Helical minibinder variants against a SnoaL-like domain protein

A tryptophan stood out on this site, its broad indole ring projecting from a strand, with a sheet of mixed greasy and charged side chains on one side and a helix on the other. It belonged to our target, a SnoaL-like domain-containing protein. All the structures here were computed, and every effect reflects how a prediction rated the interface, with nothing measured.

The target sequence was: MTATLAPDAPELSSPDAQIVRDFLDASMKPDPEKAATYMSDDVVITFTDGAKYDHPSGTTAFNAARYKWVKKKFGQFDVAPGKTETVVYSVGTLYGEWPDGTPFDGNRYVDRFVIRNGKIVKMDVWNESAERILIRQGTRA

The starting binder, 77 residues long, was: FDYFGELVPILAYMFRNASKAEDPIAFHEEQLQRVQDLLEFLRQNPDDLPPEAREQMRLSLLNAIEMIQDKIEELAQ

Co-folded model of the target and the binder:
Amino acid sequence: MTATLAPDAPELSSPDAQIVRDFLDASMKPDPEKAATYMSDDVVITFTDGAKYDHPSGTTAFNAARYKWVKKKFGQFDVAPGKTETVVYSVGTLYGEWPDGTPFDGNRYVDRFVIRNGKIVKMDVWNESAERILIRQGTRA
Amino acid sequence: FDYFGELVPILAYMFRNASKAEDPIAFHEEQLQRVQDLLEFLRQNPDDLPPEAREQMRLSLLNAIEMIQDKIEELAQ
Repeated sequence: MTATLAPDAPELSSPDAQIVRDFLDASMKPDPEKAATYMSDDVVITFTDGAKYDHPSGTTAFNAARYKWVKKKFGQFDVAPGKTETVVYSVGTLYGEWPDGTPFDGNRYVDRFVIRNGKIVKMDVWNESAERILIRQGTRA
Repeated sequence: FDYFGELVPILAYMFRNASKAEDPIAFHEEQLQRVQDLLEFLRQNPDDLPPEAREQMRLSLLNAIEMIQDKIEELAQ
């Protein structure tokens, strides 16, 4: 069951949008080996610092250093079909716990996915967690 | 100043409306200019964020710029 849809979000009936949903569900467990099954062998993942990964295990390790745990609260999925590729955008917020156990929510994210032949071939990630960490460190005194 | 809070609406608007644009290249060039303006605003206001956070925001804006530029190049083929 889709938990949250923005008022003007399209329905998630597209097969490519479903691939992205399934990828994100696996990533959030986290189960990077399952997540990788939705991606091509030559996938390029560009993460929040501009670093590039070729497998979701790298982004899982990045997140394990930043968060005790983190999940996505989905807001909007937008689908842009093309002739050979479909682009899917996921926009929403992050929630979880920082490494010291302090909870957080509301950190905004944007994910962009390129789908070719039923596989994710490119993923781009933006979020504001670095800024939130640095602000939190500055206010903990 | 909330730089990420300005970036998200630009990207969300672009995602929702790209398929409706009569001139897709001009549409994406307009969104590109908005992100470029935000990057210039960050450069002009170095005290808005601590230095490390400013660098992370700069990278986020550059990544968005690169993605939009790649889309424009794709459309121009």

That tryptophan was the target's Trp126. The binder's third helix lay over it and reached the target helix at Glu131 and Leu134, while its first helix crossed the sheet at Tyr89, Arg108 and Val110. Substitutions were always made in the binder, and each variant was compared with the working design, the best found up to that point.

We began with Phe4 to Tyr, Glu52 to Arg and Asn63 to Leu, which came out far behind in the prediction. In the first helix, Phe4 had nestled against the target's Arg108, Trp126, Asn127 and Glu128, whereas tyrosine only grazed that area, perhaps for lack of room for its hydroxyl. In the third helix, Arg52 lost the target's Leu134, although Leu63 added contacts beside Trp126.

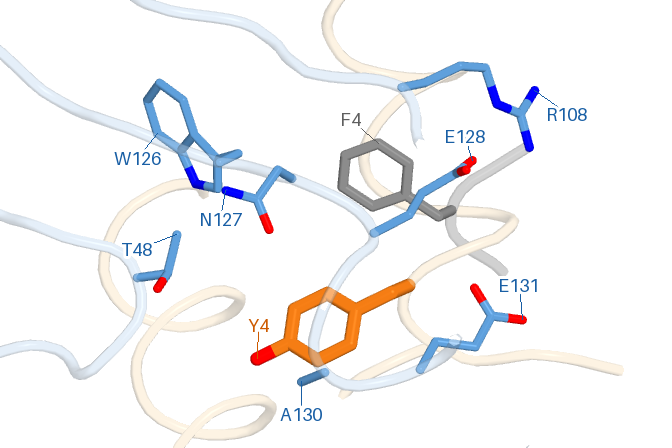
Phe4 to Tyr near target Arg108, Trp126 and Glu128, with the old side chain gray, the new one orange and target residues blue. In every panel, a dashed line is a polar contact in that particular model; the description keeps to bonds found in a majority of the models.

Phe4 to Asn, Phe15 to Leu and Ala53 to Ser were strongly disfavored by the calculation, which found no reliable placement for the binder. Phe15 had covered the target's Tyr89, Val91 and Val110, and Ala53 had touched Leu134. Removing two aromatic rings together plausibly cost too much nonpolar surface.

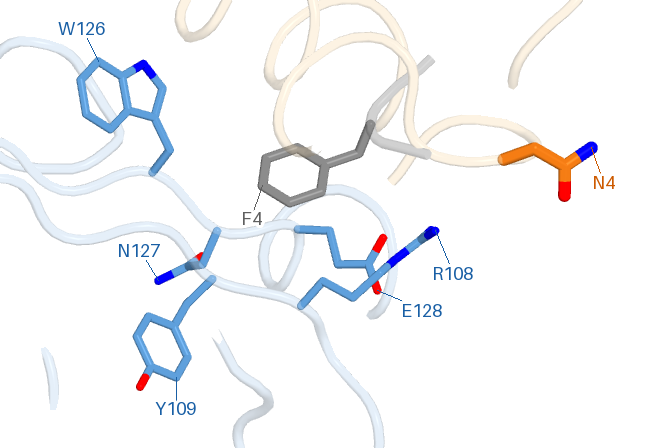
Phe4 to Asn, overlaid on the earlier pose, near target Arg108 and Trp126.

Next came Phe15 to Val, Glu52 to Tyr and Ala64 to Ile, predicted to bind far more weakly, again without a dependable pose. Valine may have been too short to span the sheet, and isoleucine may have crowded the target's Trp126, against which the small Ala64 had rested.

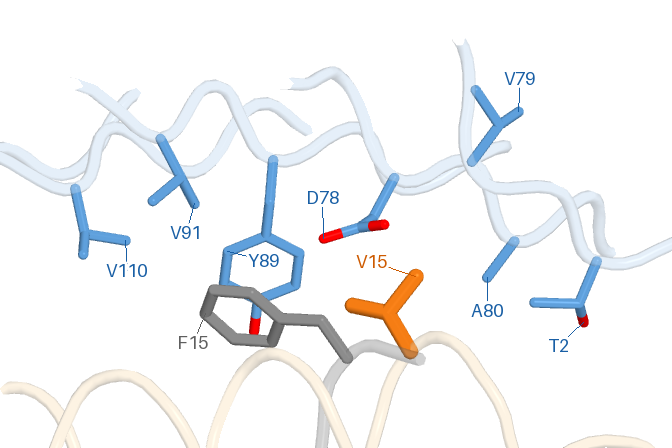
Phe15 to Val near target Tyr89, Val91 and Val110.

The variant with Pro9 to Ser, Met57 to Ile and Leu59 to Asn came out ahead in the prediction. Ile57 kept methionine's contact with the target's Glu131 and added a backbone hydrogen bond, and the binder's Gln56 now reached Glu131 too. Neither Ser9 nor Asn59 held the target steadily, though removing a proline may have eased the first helix. No single substitution could be credited, and all three entered the working design.

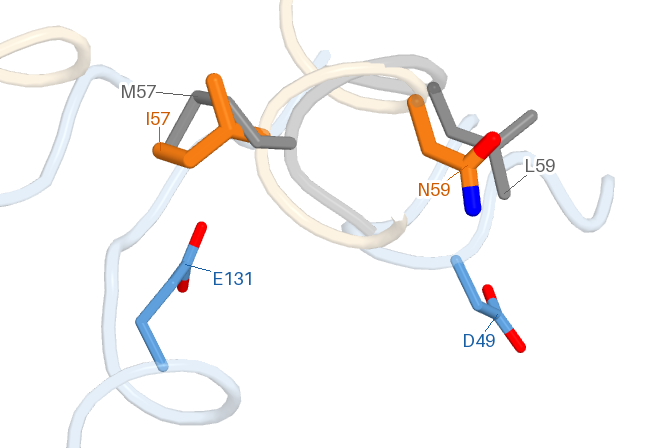
Met57 to Ile and Leu59 to Asn, with target Glu131 and Asp49.

Phe4 to Leu, Leu7 to Phe and Arg16 to Tyr were predicted to destabilize the complex greatly, leaving its arrangement uncertain. The binder's Arg16 had touched the target's Gln76 and formed a salt bridge with Asp78. Tyrosine could not supply that charge, a possible cause, though both other changes lay near Trp126.

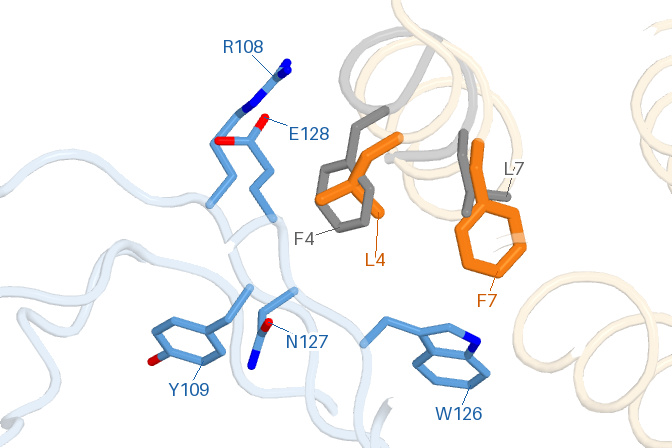
Phe4 to Leu and Leu7 to Phe near target Trp126 and Glu128.

With Phe4 to Asp, Leu7 to Phe and Glu52 to Tyr, the design fell behind in the prediction. The binder shifted, and its first residues made backbone hydrogen bonds to the target's Glu131 and Arg140. Phe7 settled on Trp126, and Tyr52 hydrogen-bonded to Gln137. But the binder's Asp2 and Asp4 now sat near the like-charged Glu131, and the salt bridges to the target's Arg108 and Asp78 were gone, which probably outweighed those gains.

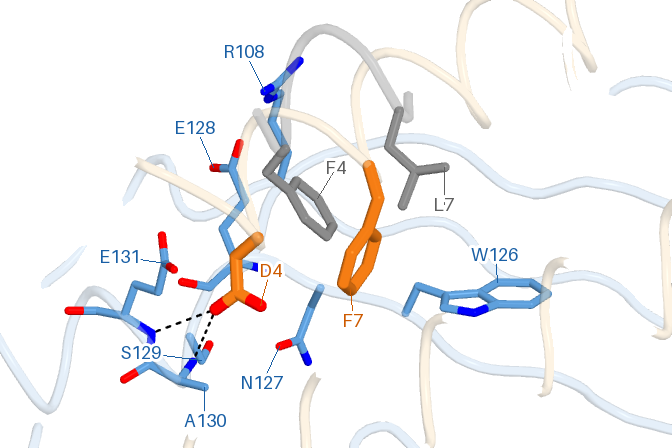
Phe4 to Asp and Leu7 to Phe, with target Trp126, Glu128 and Glu131.

The calculation heavily disfavored Ala53 to Met, Asn63 to Leu and Met67 to Glu, and could not settle on a pose. Met67, in the third helix, had lain against the target's Arg112 and Trp126. Glutamate might seem a natural partner for arginine, but it would also have put a charge against the indole, near the target's Asp124.

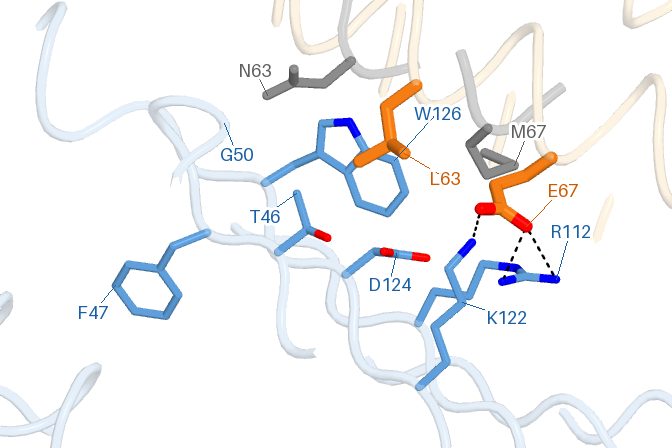
Met67 to Glu and Asn63 to Leu near target Arg112, Asp124 and Trp126.

Val8 to Ile, Leu11 to Arg and Arg16 to Glu were predicted to bind much more weakly, with no trustworthy complex. Val8 had touched the target's Val110, and Leu11 its Trp126. Arginine likely brought charge into that greasy patch, while Glu16 would have faced the target's Asp78 with the same sign.

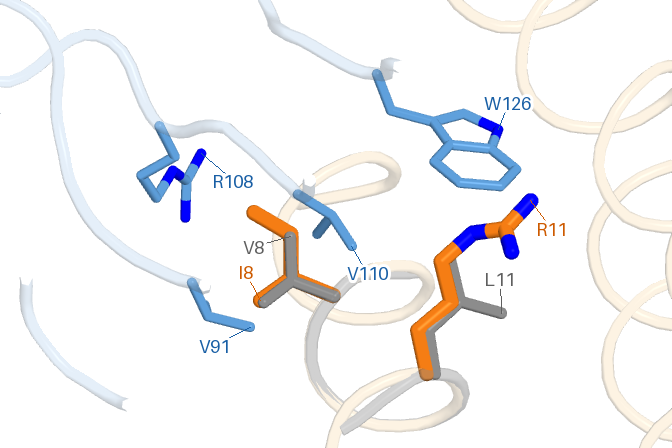
Val8 to Ile and Leu11 to Arg, overlaid on the earlier pose, near target Val110 and Trp126.

Ser19 to His, Glu52 to Ala and Ile57 to Met left the prediction about level, and were not kept. Position 19 stayed off the target, alanine still touched the target's Leu134, and methionine retained the backbone bond to Glu131. That bond evidently did not require isoleucine.

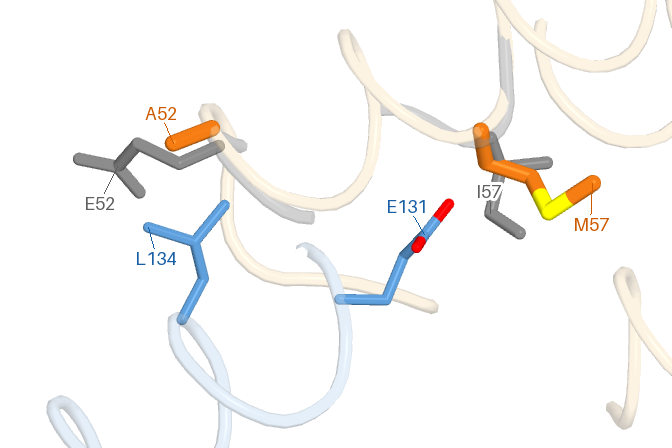
Ile57 to Met and Glu52 to Ala, with target Glu131 and Leu134.

Phe15 to Tyr, His28 to Lys and Gln33 to Ala finished far behind in the prediction. The latter two sat in the second helix, away from the target, so suspicion fell on Tyr15. It gained a hydrogen bond to the target's Asp78 and kept Tyr89, but gave up Val110, apparently a poor trade. The binder's Ile57 also stopped leaning on Glu131.

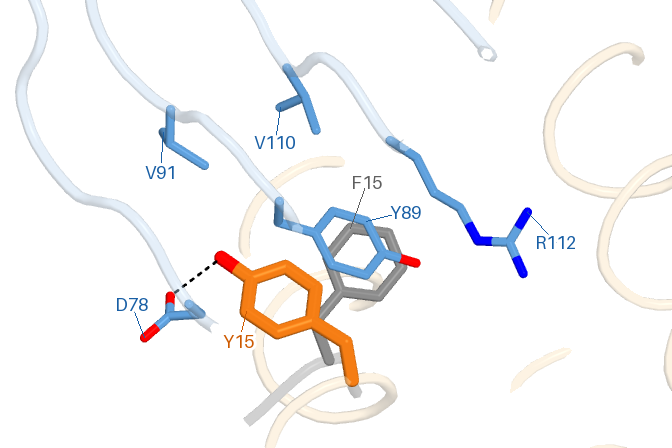
Phe15 to Tyr among target Asp78, Tyr89 and Val110.

Gly5 to Glu, Glu66 to Asp and Met67 to Trp were predicted to be strongly destabilizing, and no pose was convincing. Gly5 and Glu66 had only brushed the target's Arg108 and Lys52. A rigid indole may not have fitted where flexible methionine had lain against Arg112 and Trp126.

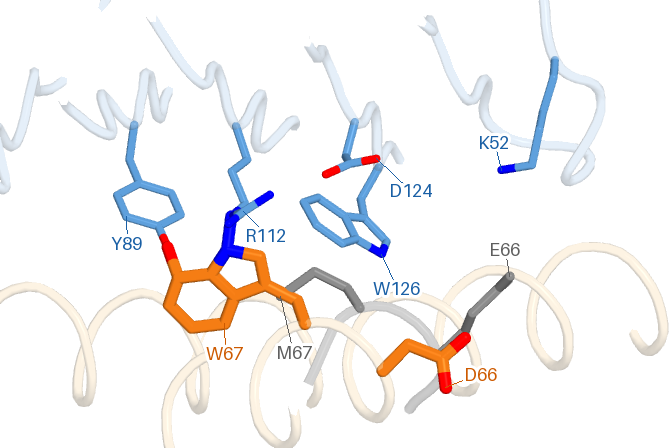
Met67 to Trp and Glu66 to Asp near target Lys52, Arg112 and Trp126.

For Glu52 to Val, Ser60 to Arg and Asn63 to Arg, the prediction was essentially unchanged, and the working design stayed. Yet the binder sat differently. Ser60 had made a backbone hydrogen bond to the target's Trp126, whereas Arg60 lay against its Ala65 and Pro99. Val52 lost contact, and Arg63 approached the target's like-charged Lys68. A similar rating thus concealed a different interface.

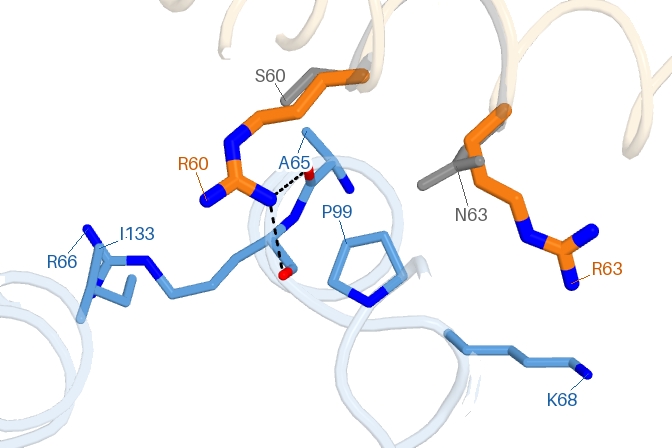
Ser60 to Arg and Asn63 to Arg, with the old binder overlaid on the new pose, near target Ala65, Lys68 and Pro99.

Phe15 to Met, Asn63 to Met and Met67 to Tyr were sharply disfavored by the calculation, with no secure docking. Methionine lacked the flat face that Phe15 had offered the target's Tyr89 and Val110, and tyrosine put a stiff ring beside Trp126. Either could have been responsible.

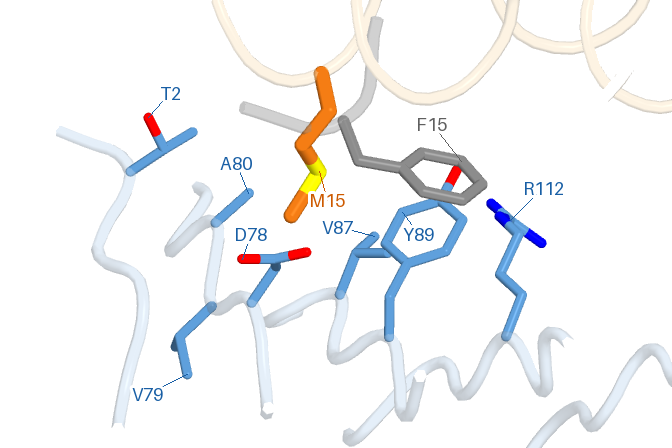
Phe15 to Met near target Asp78, Tyr89 and Arg112.

Much weaker binding was predicted for Glu52 to Phe, Ile57 to Glu and Ala64 to Tyr, whose placement was also unresolved. Glu57 would have set a negative charge against the target's Glu131, and Tyr64 a large ring where alanine had met Trp126, so repulsion and crowding were both plausible.

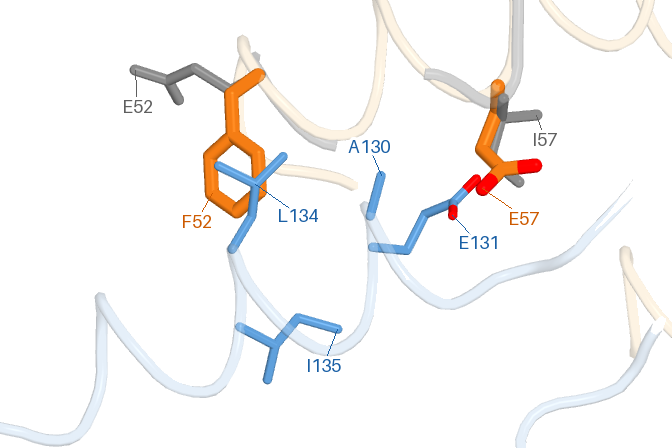
Ile57 to Glu and Glu52 to Phe, overlaid on the earlier pose, near target Glu131 and Leu134.

Glu52 to Ser, Glu66 to Ile and Met67 to Leu came out a long way behind in the prediction. Ser52 still touched the target's Leu134, and Ile66 lost only a glancing contact. Leu67 kept the target's Arg112 but missed Trp126, suggesting that methionine's reach mattered beyond its greasiness.

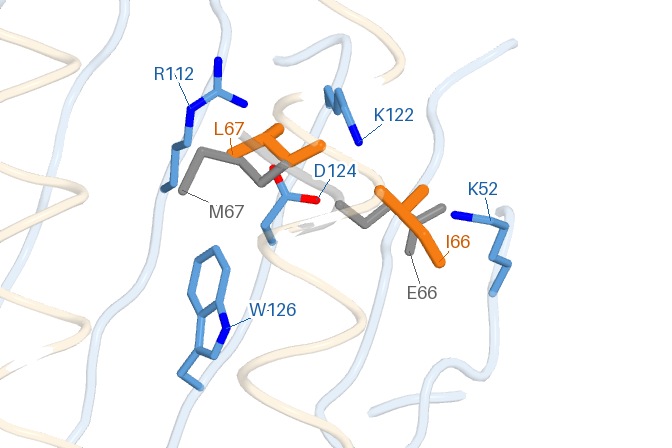
Met67 to Leu and Glu66 to Ile, with target Lys52, Arg112 and Trp126.

Phe4 to Leu, Gly5 to Trp and Ala53 to Trp were predicted to bind far more tightly. The pose shifted, and Leu4 moved onto the target's Glu128, Ala130 and Glu131, with backbone bonds to Glu131 from both it and the binder's Tyr3. Trp5 lay against the target's Arg108 and bonded to it through the backbone. Trp53 covered the target's Ala130, Ile133 and Leu134, where alanine had reached only Leu134.

The binder's Asp2 lost its salt bridge to Arg108, as in the Asp4 variant, but here the added nonpolar surface probably more than compensated. Leu4 had earlier appeared in a losing combination, so the credit belonged to the set, which became part of the working design.

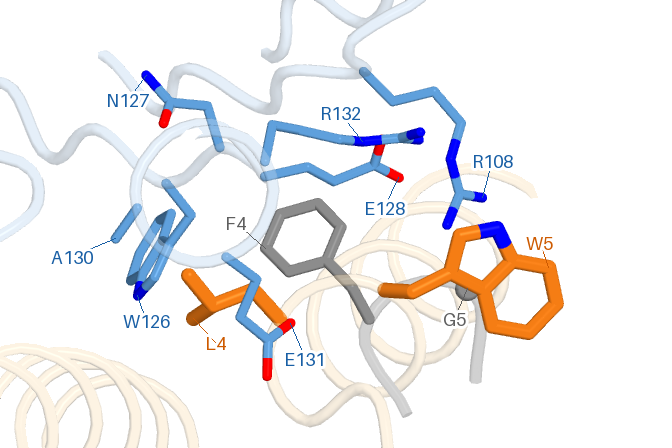
Phe4 to Leu and Gly5 to Trp, with target Arg108, Glu128 and Glu131.

Trp5 to Lys, Pro50 to Ser and Ser60 to Arg were disfavored by the calculation. Lys5 lost the target's Arg108, an unsuitable partner for another positive charge, and Ser50, in a loop, lost proline's contact with Leu134. Arg60 again left the target's Trp126 for Pro99 in a different pose, hinting that the original arrangement needed a small residue there.

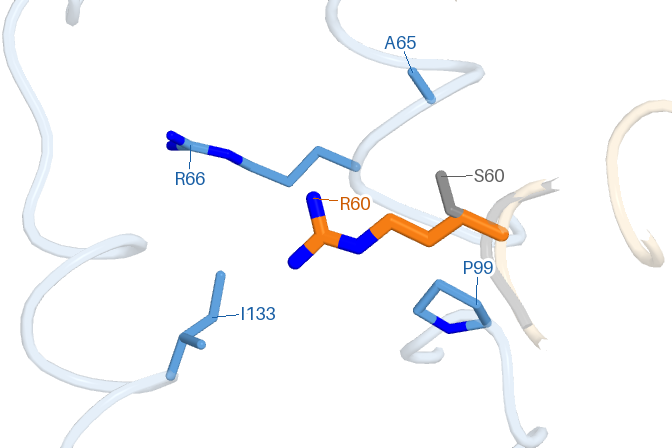
Ser60 to Arg, with the old binder overlaid on the new pose, near target Ala65 and Pro99.

Leu4 to Phe, Trp53 to Ala and Asn63 to Arg were predicted to destabilize the complex severely. Phe4 returned to its old niche, the pose shifted, and the backbone bonds from the binder's Tyr3 and Trp5 disappeared. Ala53 merely skimmed the target helix. Arg63 hydrogen-bonded to the target backbone at Thr46, Phe47 and Val125, evidently without making up the loss.

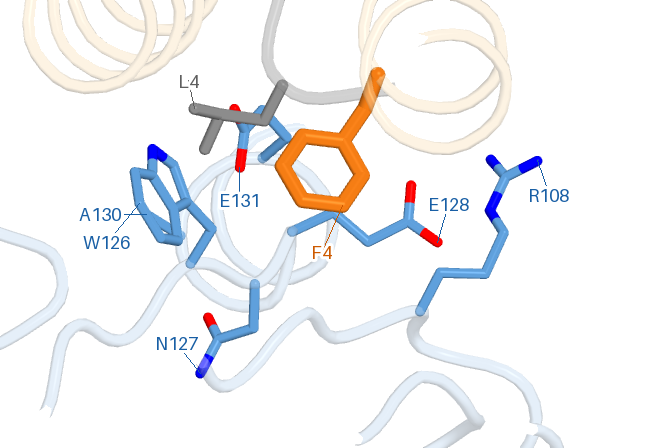
Leu4 to Phe near target Arg108, Trp126 and Glu131.

The best design overall therefore carried Phe4 to Leu, Gly5 to Trp, Pro9 to Ser, Ala53 to Trp, Met57 to Ile and Leu59 to Asn. It came out far ahead of the start, with a confidently predicted interface.

Its sequence was: FDYLWELVSILAYMFRNASKAEDPIAFHEEQLQRVQDLLEFLRQNPDDLPPEWREQIRNSLLNAIEMIQDKIEELAQ

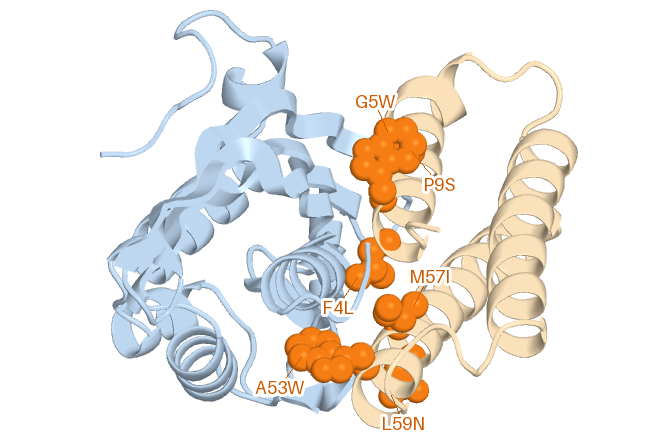
The final complex, with the target pale blue, the binder pale orange and the substituted side chains as orange spheres.

So what did this target want? With the caution that substitutions always came in groups, the predictions favored a close, mostly nonpolar collar around the target's Trp126, built from the binder's Leu7 and Leu11, small Ser60 and Ala64, and flexible Met67. On the target's sheet, they favored Phe15 over Tyr89 and Val110, positive Arg16 opposite Asp78, and Trp5 against Arg108. Along the target's helix, they favored Leu4 beside Glu128 and Glu131, backbone hydrogen bonds to Glu131, an uncharged residue at binder position 57, and broad Trp53 over Ala130, Ile133 and Leu134.

The predictions disfavored every variant that replaced the binder's Phe15, Arg16 or Met67, or enlarged Ala64. They also argued against putting charge into the greasy center or adding acids near the target's Asp78 and Glu131. Extra hydrogen bonds did not rescue variants that had surrendered nonpolar contact or salt bridges.